# Replacements in an antibody Fv against a molybdopterin synthase sulfur carrier subunit

The binder covered a surface of strands and loops, where a hydrophobic patch lay beside several acidic side chains. The target was the molybdopterin synthase sulfur carrier subunit from an unclassified Spirochaetota bacterium.

Target sequence: MKITIKTFASLRDAAGFDEKEIIVPEGITIDEVVRRLSVSFEGLAARKGSLLYAVNEEYARPDTVLAEGDILAMFPPVSGG

Starting Fv: VH: QVQLVQSGAEVKKPGSSVKVSCKASGGSFNKIIISWVRQAPGQGLEWMGSITLKKGTANYAQKFQGRVTITADESTSTAYMELSSLRSEDTAVYYCARRRDFRFSHWGQGTLVTVSS VL: DIQMTQSPSSVSASVGDRVTITCRASQGVYALLNWYQQKPGKAPKLLIYAADVLYSGVPSRFSGSGSGTDFTLTISSLQPEDFATYYCQQGWKGVTFGQGTKVEIK

Predicted starting complex, target first:
């Protein structure tokens, strides 16, 4: 199935891309997509345990199952207090 | 060039419902999210909810949960917002807007809904 | 819900003045903070997205700054066409607008 990955904030520079379409197996989770992307993108590998996600502009947990045509947005950790 | 065209103004009595349409045209809409935002006279902007046209999944602002129903017809590229149990304080201009990358760059012309007895 | 507190509620200013509007989120929203201009009887118009990026066709006298919870819109030299109401909007969790800031002449 085809999904779109978008990176936001400082993650764009760290990942080395803003937007990318990828082909993945049906039933894949966000965690597994990030694991696969981390093989090719070192900036993601260094950050993957702390990233935040949205699917189709709604906040999503790492175990969320993706569907055909989904847009996965990825963000660096929120700077807290 | 994306355009959003809304249905015309409506006058409603308290306790009734209104259904406003928003037709998207002028582009490809496979990944379109349509949001509904209202504005009472002299007041600020208030988000009501959104729908993904392709998936038909809607989400709602907590304030409107239970009174608003947002639907879509992908075949006609049209979103609908229905607000039930209308009160005078629901008098407002209702906008649809395309949500993309967490922002609203394209807005419909607005639909005035007047609720009066 | 994430509350967006915008200030001031109005400002009276002259052409050429520097105008600063602030927006505070009740919790962090990254840079998913947008600014809109609205004139009477018109739909809002996107000015700034991602906290500090000018939308296409927006004059460079508009600028945005901030991240997390505290954000600012600045108009460096106010022009006659800039008298309008301005709104901030967070897009991280749901959508919330600030209450608006009316910029008036004089």
């Amino acid at each position: 199935m085809k999904i779109t990955i978008k990176t936001f904030a400082s993650l764009r520079d760290a990942a080395g891309f803003d937007e990318k379409e990828i082909i993945v197996p049906e039933g894949i989770t966000i965690d597994e997509v990030v694991r696969r992307l981390s093989v090719s993108f070192e900036g993601l590998a260094a950050r993957k345990g702390s990233l935040l996600y949205a699917v189709n502009e709604e906040y999503a947990r790492p175990d969320t199952v993706l569907a055909e045509g989904d847009i996965l947005a990825m963000f660096p950790p929120v700077s807290g207090g | 060039q994306v355009q959003l065209v809304q249905s015309g103004a409506e006058v409603k009595k308290p306790g009734s419902s209104v259904k406003v349409s928003c037709k998207a045209s002028g582009g490809s809409f496979n990944k379109i999210i349509i949001s509904w935002v209202r504005q009472a006279p002299g007041q600020g902007l208030e988000w009501m909810g959104s729908i993904t046209l392709k998936k038909g999944t809607a989400n709602y602002a907590q304030k409107f949960q239970g009174r608003v129903t947002i639907t879509a017809d992908e075949s006609t590229s049209t979103a609908y917002m229905e607000l039930s149990s209308l009160r005078s304080e629901d008098t407002a201009v209702y906008y649809c807007a395309r949500r993309r990358d967490f922002r609203f760059s394209h807005w419909g012309q607005g639909t005035l809904v007047t609720v009066s007895s | 819900d994430i509350q967006m507190t915008q200030s001031p509620s109005s400002v009276s200013a002259s052409v050429g003045d520097r105008v600063t509007i602030t927006c505070r989120a009740s919790q962090g929203v990254y840079a998913l903070l947008n600014w809109y201009q609205q004139k009477p009887g018109k739909a809002p118009k996107l000015l700034i997205y991602a906290a500090d990026v000018l939308y296409s066709g927006v004059p460079s006298r508009f600028s945005g700054s901030g991240s997390g919870t505290d954000f600012t819109l600045t108009i460096s030299s106010l022009q006659p066409e800039d008298f309008a109401t301005y709104y901030c909007q967070q897009g991280w969790k749901g959508v919330t607008f600030g209450q608006g800031t009316k910029v008036e002449i004089k």

Numbering is sequential along each chain. Binder residues are marked heavy or light, and all others belong to the target. The structures were modelled, so every binding effect here is a prediction rather than a measurement.

## Arginine in place of heavy Lys31

Heavy Lys31, in CDR-H1, formed a salt bridge with Glu21 and rested against Ile71. When it came to this replacement, predicted binding stayed about where it was, and the starting design remained the current lead. Arginine exchanged those contacts for a hydrogen bond to the Gly69 backbone, suggesting that the bridge was dispensable.

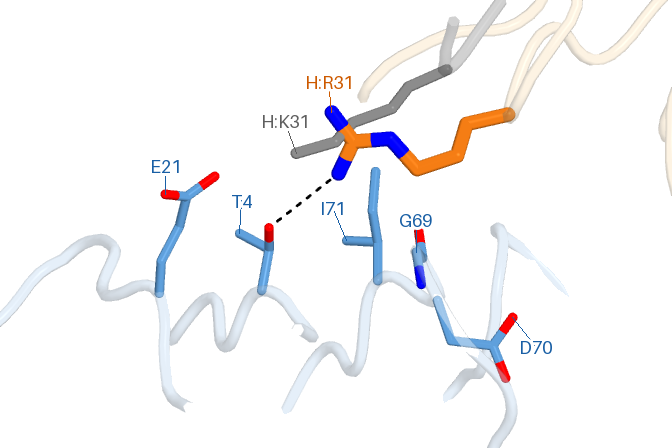
Arginine in place of heavy Lys31 near Glu21, Gly69 and Ile71, with old side chains gray, new ones orange and target residues blue. In every panel, a dashed line is a polar contact in that particular model; the text counts only contacts that most of the models share.

## Lysine in place of heavy Phe102, tyrosine in place of light Trp92

Heavy Phe102, in CDR-H3, lay against Phe8, Ala54, Glu57, Ala73 and Phe75, while light Trp92, in CDR-L3, covered Leu52, Tyr59 and Phe75. This mutant was predicted to bind less strongly than the current lead. It had no reliable pose. Burying a charge or shrinking an aromatic ring system could each have spoiled the hydrophobic fit.

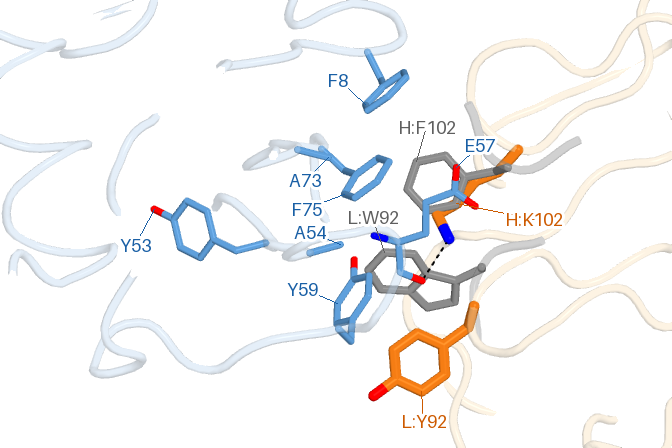
Lysine in place of heavy Phe102 and tyrosine in place of light Trp92, with Phe8, Tyr59 and Phe75.

## Lysine in place of both heavy Ile33 and heavy Arg100

Heavy Ile33 touched Glu57, and heavy Arg100 sat near the like-charged Lys6. With two lysines, the modelled complex seemed more loosely bound. Its geometry was uncertain, but the pair retained the charge near Lys6 and gave up a branched packing group.

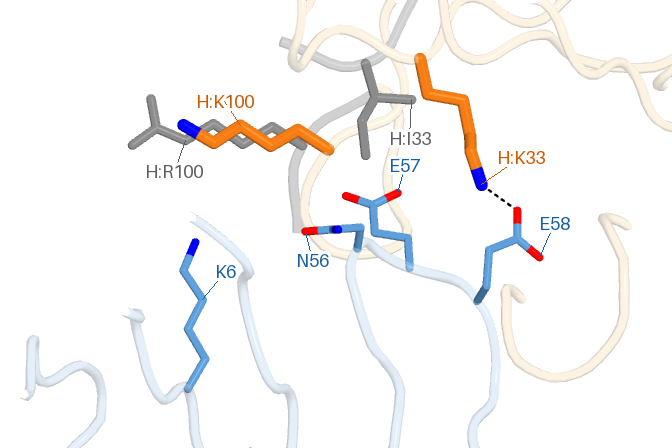
Lysine in place of heavy Ile33 and heavy Arg100, with Lys6, Asn56 and Glu57.

## Tyrosine in place of both heavy Arg100 and light Leu32

Heavy Arg100 still neighboured Lys6, and light Leu32, in CDR-L1, leaned on Phe75. From what the model said, the tyrosines likely diminished binding. No dependable pose emerged. Any relief from charge repulsion may have been outweighed by crowding from either ring.

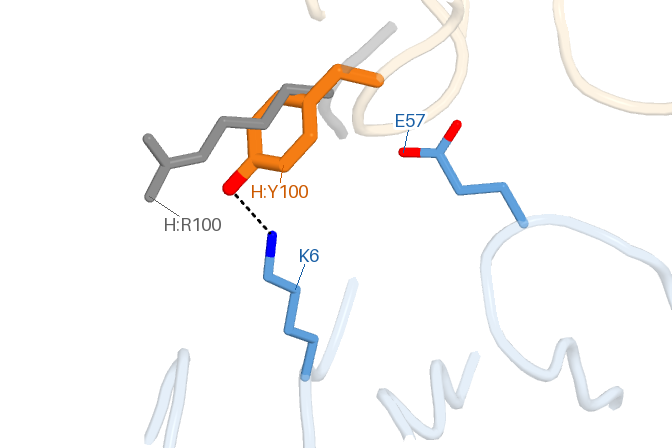
Tyrosine in place of heavy Arg100, with Lys6 and Glu57.

## Threonine in place of heavy Lys31, valine in place of heavy Thr52

Heavy Lys31 contacted Glu21 and Ile71, while heavy Thr52, in CDR-H2, only grazed Asn56. It seemed that the pair left predicted affinity higher, and it became the current lead.

Threonine hydrogen-bonded to the Gly69 backbone, valine still just brushed Asn56, and light Tyr30 gained contacts with Pro77 and Val78. Arginine had reached Gly69 without benefit, so that bond alone seemed an unlikely explanation.

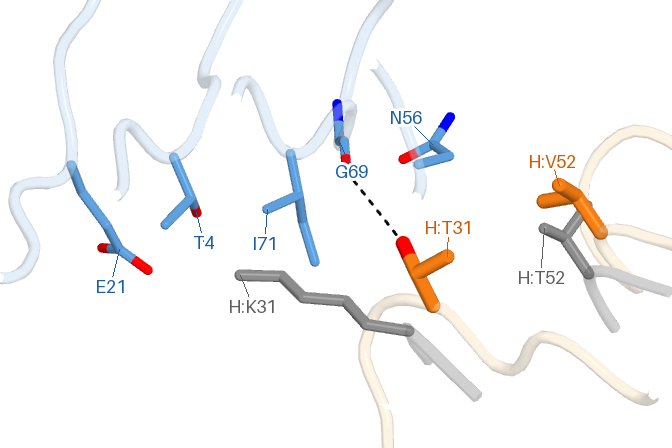
Threonine in place of heavy Lys31 and valine in place of heavy Thr52, with Glu21, Asn56 and Gly69.

## Glutamine in place of heavy Phe102, leucine in place of light Gly28

Heavy Phe102 occupied the hydrophobic patch, whereas light Gly28 hardly reached Val78. Predicted binding got far worse with these replacements. The mutant could not be placed reliably. As with lysine, a polar side chain probably suited the patch poorly, though leucine may have contributed.

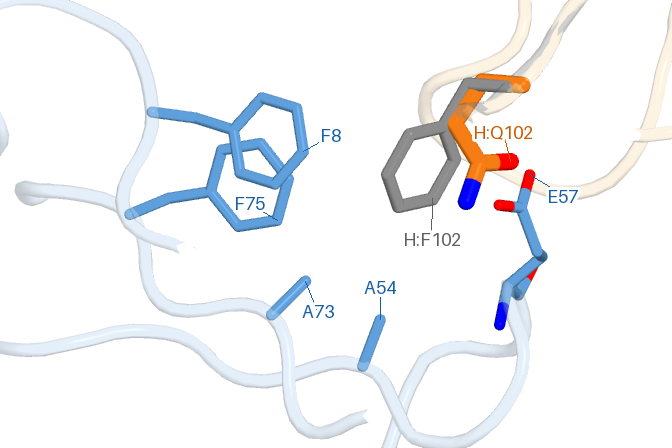
Glutamine in place of heavy Phe102, laid onto the earlier pose, with Phe8, Ala54 and Phe75.

## Phenylalanine in place of light Tyr30, glycine in place of light Leu32

Light Tyr30 lay along Leu52 and Phe75 through Val78, hydrogen-bonding to the Pro76 and Val78 backbones. Light Leu32 touched Phe75. The mutant was predicted to bind about as strongly as the current lead, which stayed unchanged.

Phenylalanine kept only Leu52 and Val78, and glycine made no lasting contact. Light Ala31 now met Phe75 and heavy Asp101 met Phe8, perhaps compensating.

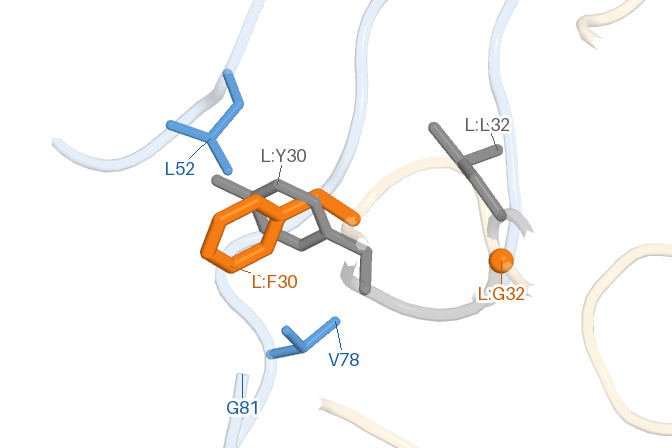
Phenylalanine in place of light Tyr30 and glycine in place of light Leu32, with Leu52 and Val78 and the old binder laid onto the new pose.

## Glutamate in place of heavy Asp101

Heavy Asp101 formed a salt bridge with Lys6 and a backbone hydrogen bond to Glu57, whose negative charge lay nearby. With glutamate, the modelled complex seemed more loosely bound. The pose was uncertain, but since charge was conserved, the extra methylene probably misplaced the carboxylate.

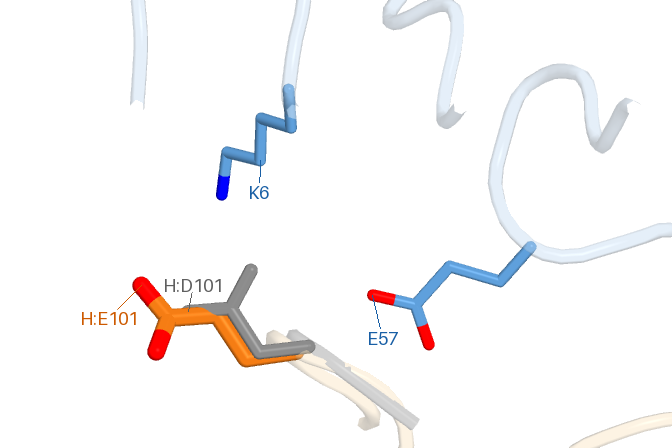
Glutamate in place of heavy Asp101, with Lys6 and Glu57.

## Valine in place of heavy Ile33, isoleucine in place of light Tyr30

Heavy Ile33 rested on Asn56 and Glu57, and light Tyr30 spanned Leu52 and Phe75 through Val78. According to the model, this pair likely enhanced binding greatly, making it the current lead.

Valine preserved both contacts. Isoleucine touched Leu52, Phe75 and Val78 without tyrosine's hydrogen bonds. Heavy Asp101 gained Phe8, while heavy Arg99 lost its salt bridge with Glu57. Smaller branched side chains may have seated better, though neither was tested alone.

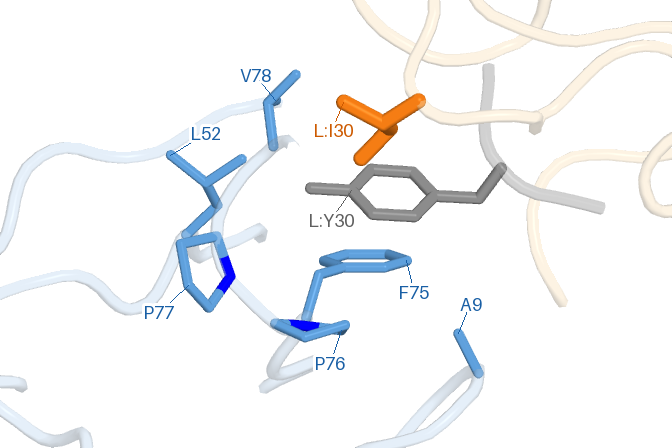
Isoleucine in place of light Tyr30, with Leu52, Phe75 and Val78.

## Valine in place of heavy Lys55

Heavy Lys55, in CDR-H2, formed a salt bridge with Asp70. Valine appeared to leave predicted affinity lower. Short and uncharged, it made no consistent target contact, so the lost bridge was the likely cause.

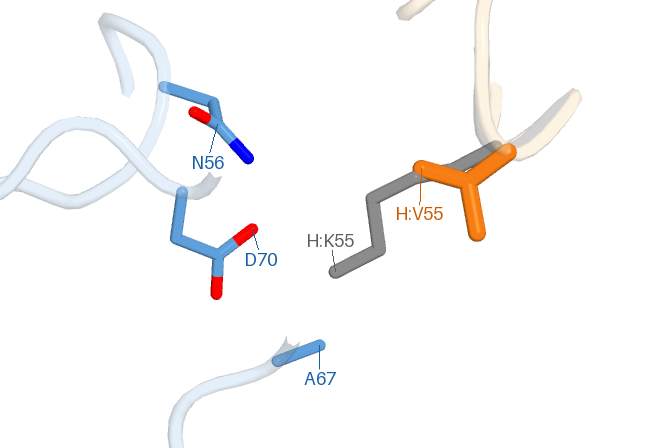
Valine in place of heavy Lys55, with Asn56, Ala67 and Asp70.

## Lysine in place of heavy Arg99

Heavy Arg99, in CDR-H3, lay against Glu57, hydrogen-bonded to its backbone and now formed a salt bridge with Glu58. With lysine, predicted binding got better, and this mutant became the current lead.

Lysine kept the Glu57 contacts but lost the bridge, and heavy Asn59 stopped packing against Glu58. Meanwhile, heavy Val52 settled onto Asn56, light Trp92 reached Tyr53, and the light Gly94 backbone hydrogen-bonded to Glu58. The slimmer cation may have let neighbouring loops approach.

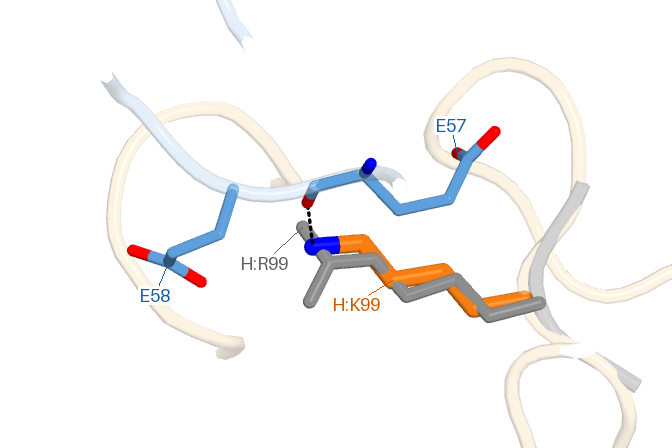
Lysine in place of heavy Arg99, with Glu57 and Glu58.

## Threonine in place of heavy Lys55, proline in place of heavy Asp101

Heavy Lys55 paired with Asp70, and heavy Asp101 engaged Lys6, Phe8 and Glu57. This mutant was predicted to bind far less strongly than the current lead. No trustworthy pose resulted. Neither replacement could form a salt bridge, and proline, lacking a backbone NH, may also have distorted CDR-H3.

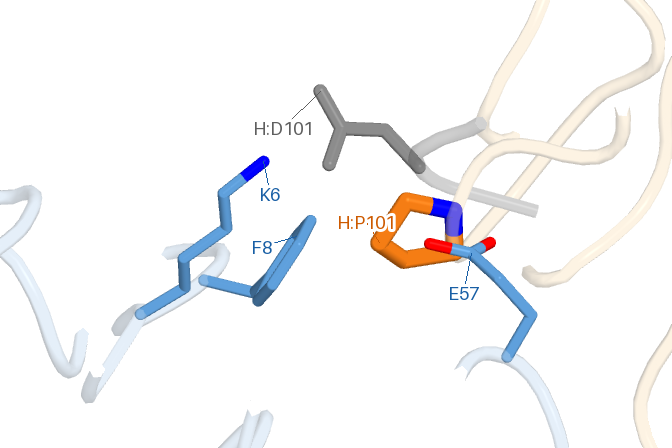
Proline in place of heavy Asp101, laid onto the earlier pose, with Lys6, Phe8 and Glu57.

## Asparagine in place of heavy Lys99, arginine in place of light Lys93

Heavy Lys99 held Glu57, and light Lys93 lay against Tyr59. With both replaced, the modelled complex seemed much more loosely bound. Its arrangement was unresolved. Asparagine plausibly lacked the reach and charge for this acidic loop, but arginine's share was unknown.

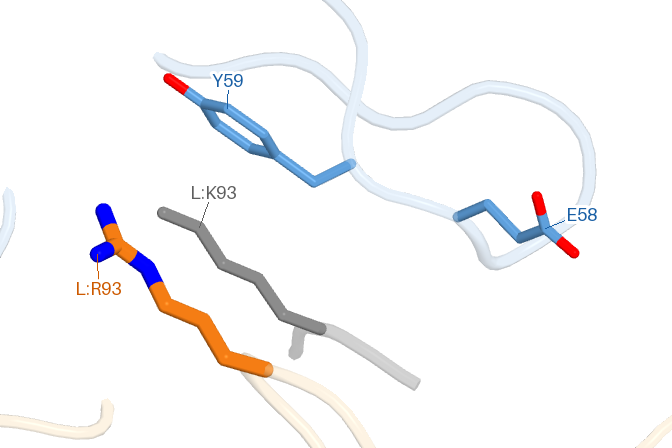
Arginine in place of light Lys93, with Glu58 and Tyr59.

## Proline in place of heavy Asn30, lysine in place of heavy Asn59

Heavy Asn30 had no persistent target contact, and heavy Asn59 hydrogen-bonded to Glu58. By the model's account, the pair likely had little effect on binding, and it was not kept. Proline stayed clear of the target, while lysine packed against Glu58 and formed a salt bridge, perhaps merely trading one polar interaction for another.

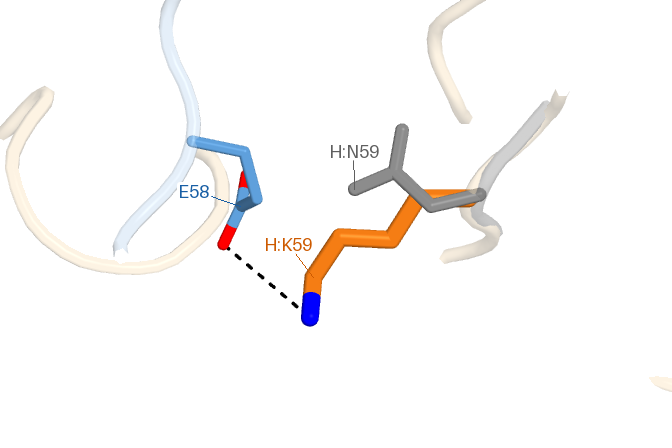
Lysine in place of heavy Asn59, with Glu58.

## Tryptophan in place of heavy Lys55, phenylalanine in place of light Ile30

Heavy Lys55 paired with Asp70, and light Ile30 touched Leu52 and Phe75. These replacements seemed to leave predicted affinity far lower.

Tryptophan met Ala67 and hydrogen-bonded to Asp70, and heavy Lys54 bonded to the Glu68 backbone. Phenylalanine kept Leu52 but exchanged Phe75 for Val78. The new contacts apparently could not offset the lost salt bridge, the altered packing, or both.

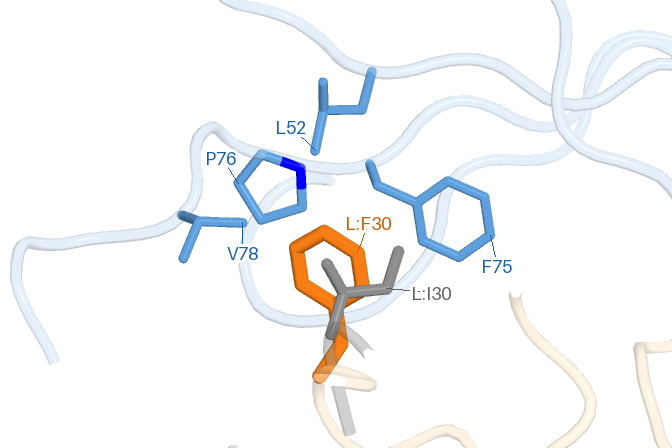
Phenylalanine in place of light Ile30, with Leu52, Phe75 and Val78.

## The final design and what this surface favors

The best design overall carried heavy Thr31, Val33, Val52 and Lys99 with light Ile30. It was predicted to bind far better than the start, with a confidently modelled interface.

Final Fv: VH: QVQLVQSGAEVKKPGSSVKVSCKASGGSFNTIVISWVRQAPGQGLEWMGSIVLKKGTANYAQKFQGRVTITADESTSTAYMELSSLRSEDTAVYYCARKRDFRFSHWGQGTLVTVSS VL: DIQMTQSPSSVSASVGDRVTITCRASQGVIALLNWYQQKPGKAPKLLIYAADVLYSGVPSRFSGSGSGTDFTLTISSLQPEDFATYYCQQGWKGVTFGQGTKVEIK

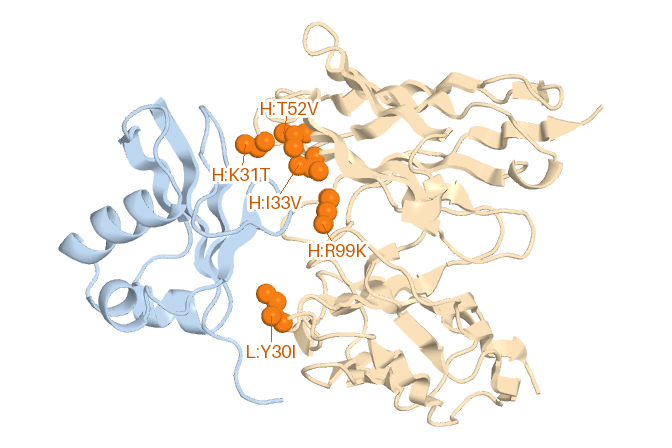
The final complex, with the target pale blue, the binder pale orange and changed side chains as orange spheres.

The predictions favored aromatic cover for the hydrophobic patch: heavy Phe102 over Phe8, Ala54, Ala73 and Phe75, and light Trp92 over Leu52, Tyr53, Tyr59 and Phe75. Around these they favored compact, branched side chains at heavy 31, 33 and 52 and light 30, although all arrived in pairs.

Single replacements gave the clearest evidence, favoring heavy Lys55 for Asp70, the short heavy Asp101 for Lys6, and lysine over arginine at heavy 99 beside Glu57. The predictions argued against removing the positive charge at heavy 55, lengthening heavy 101 and, less directly, putting polar residues at heavy 102. Salt bridges to Glu21 and Glu58 appeared optional.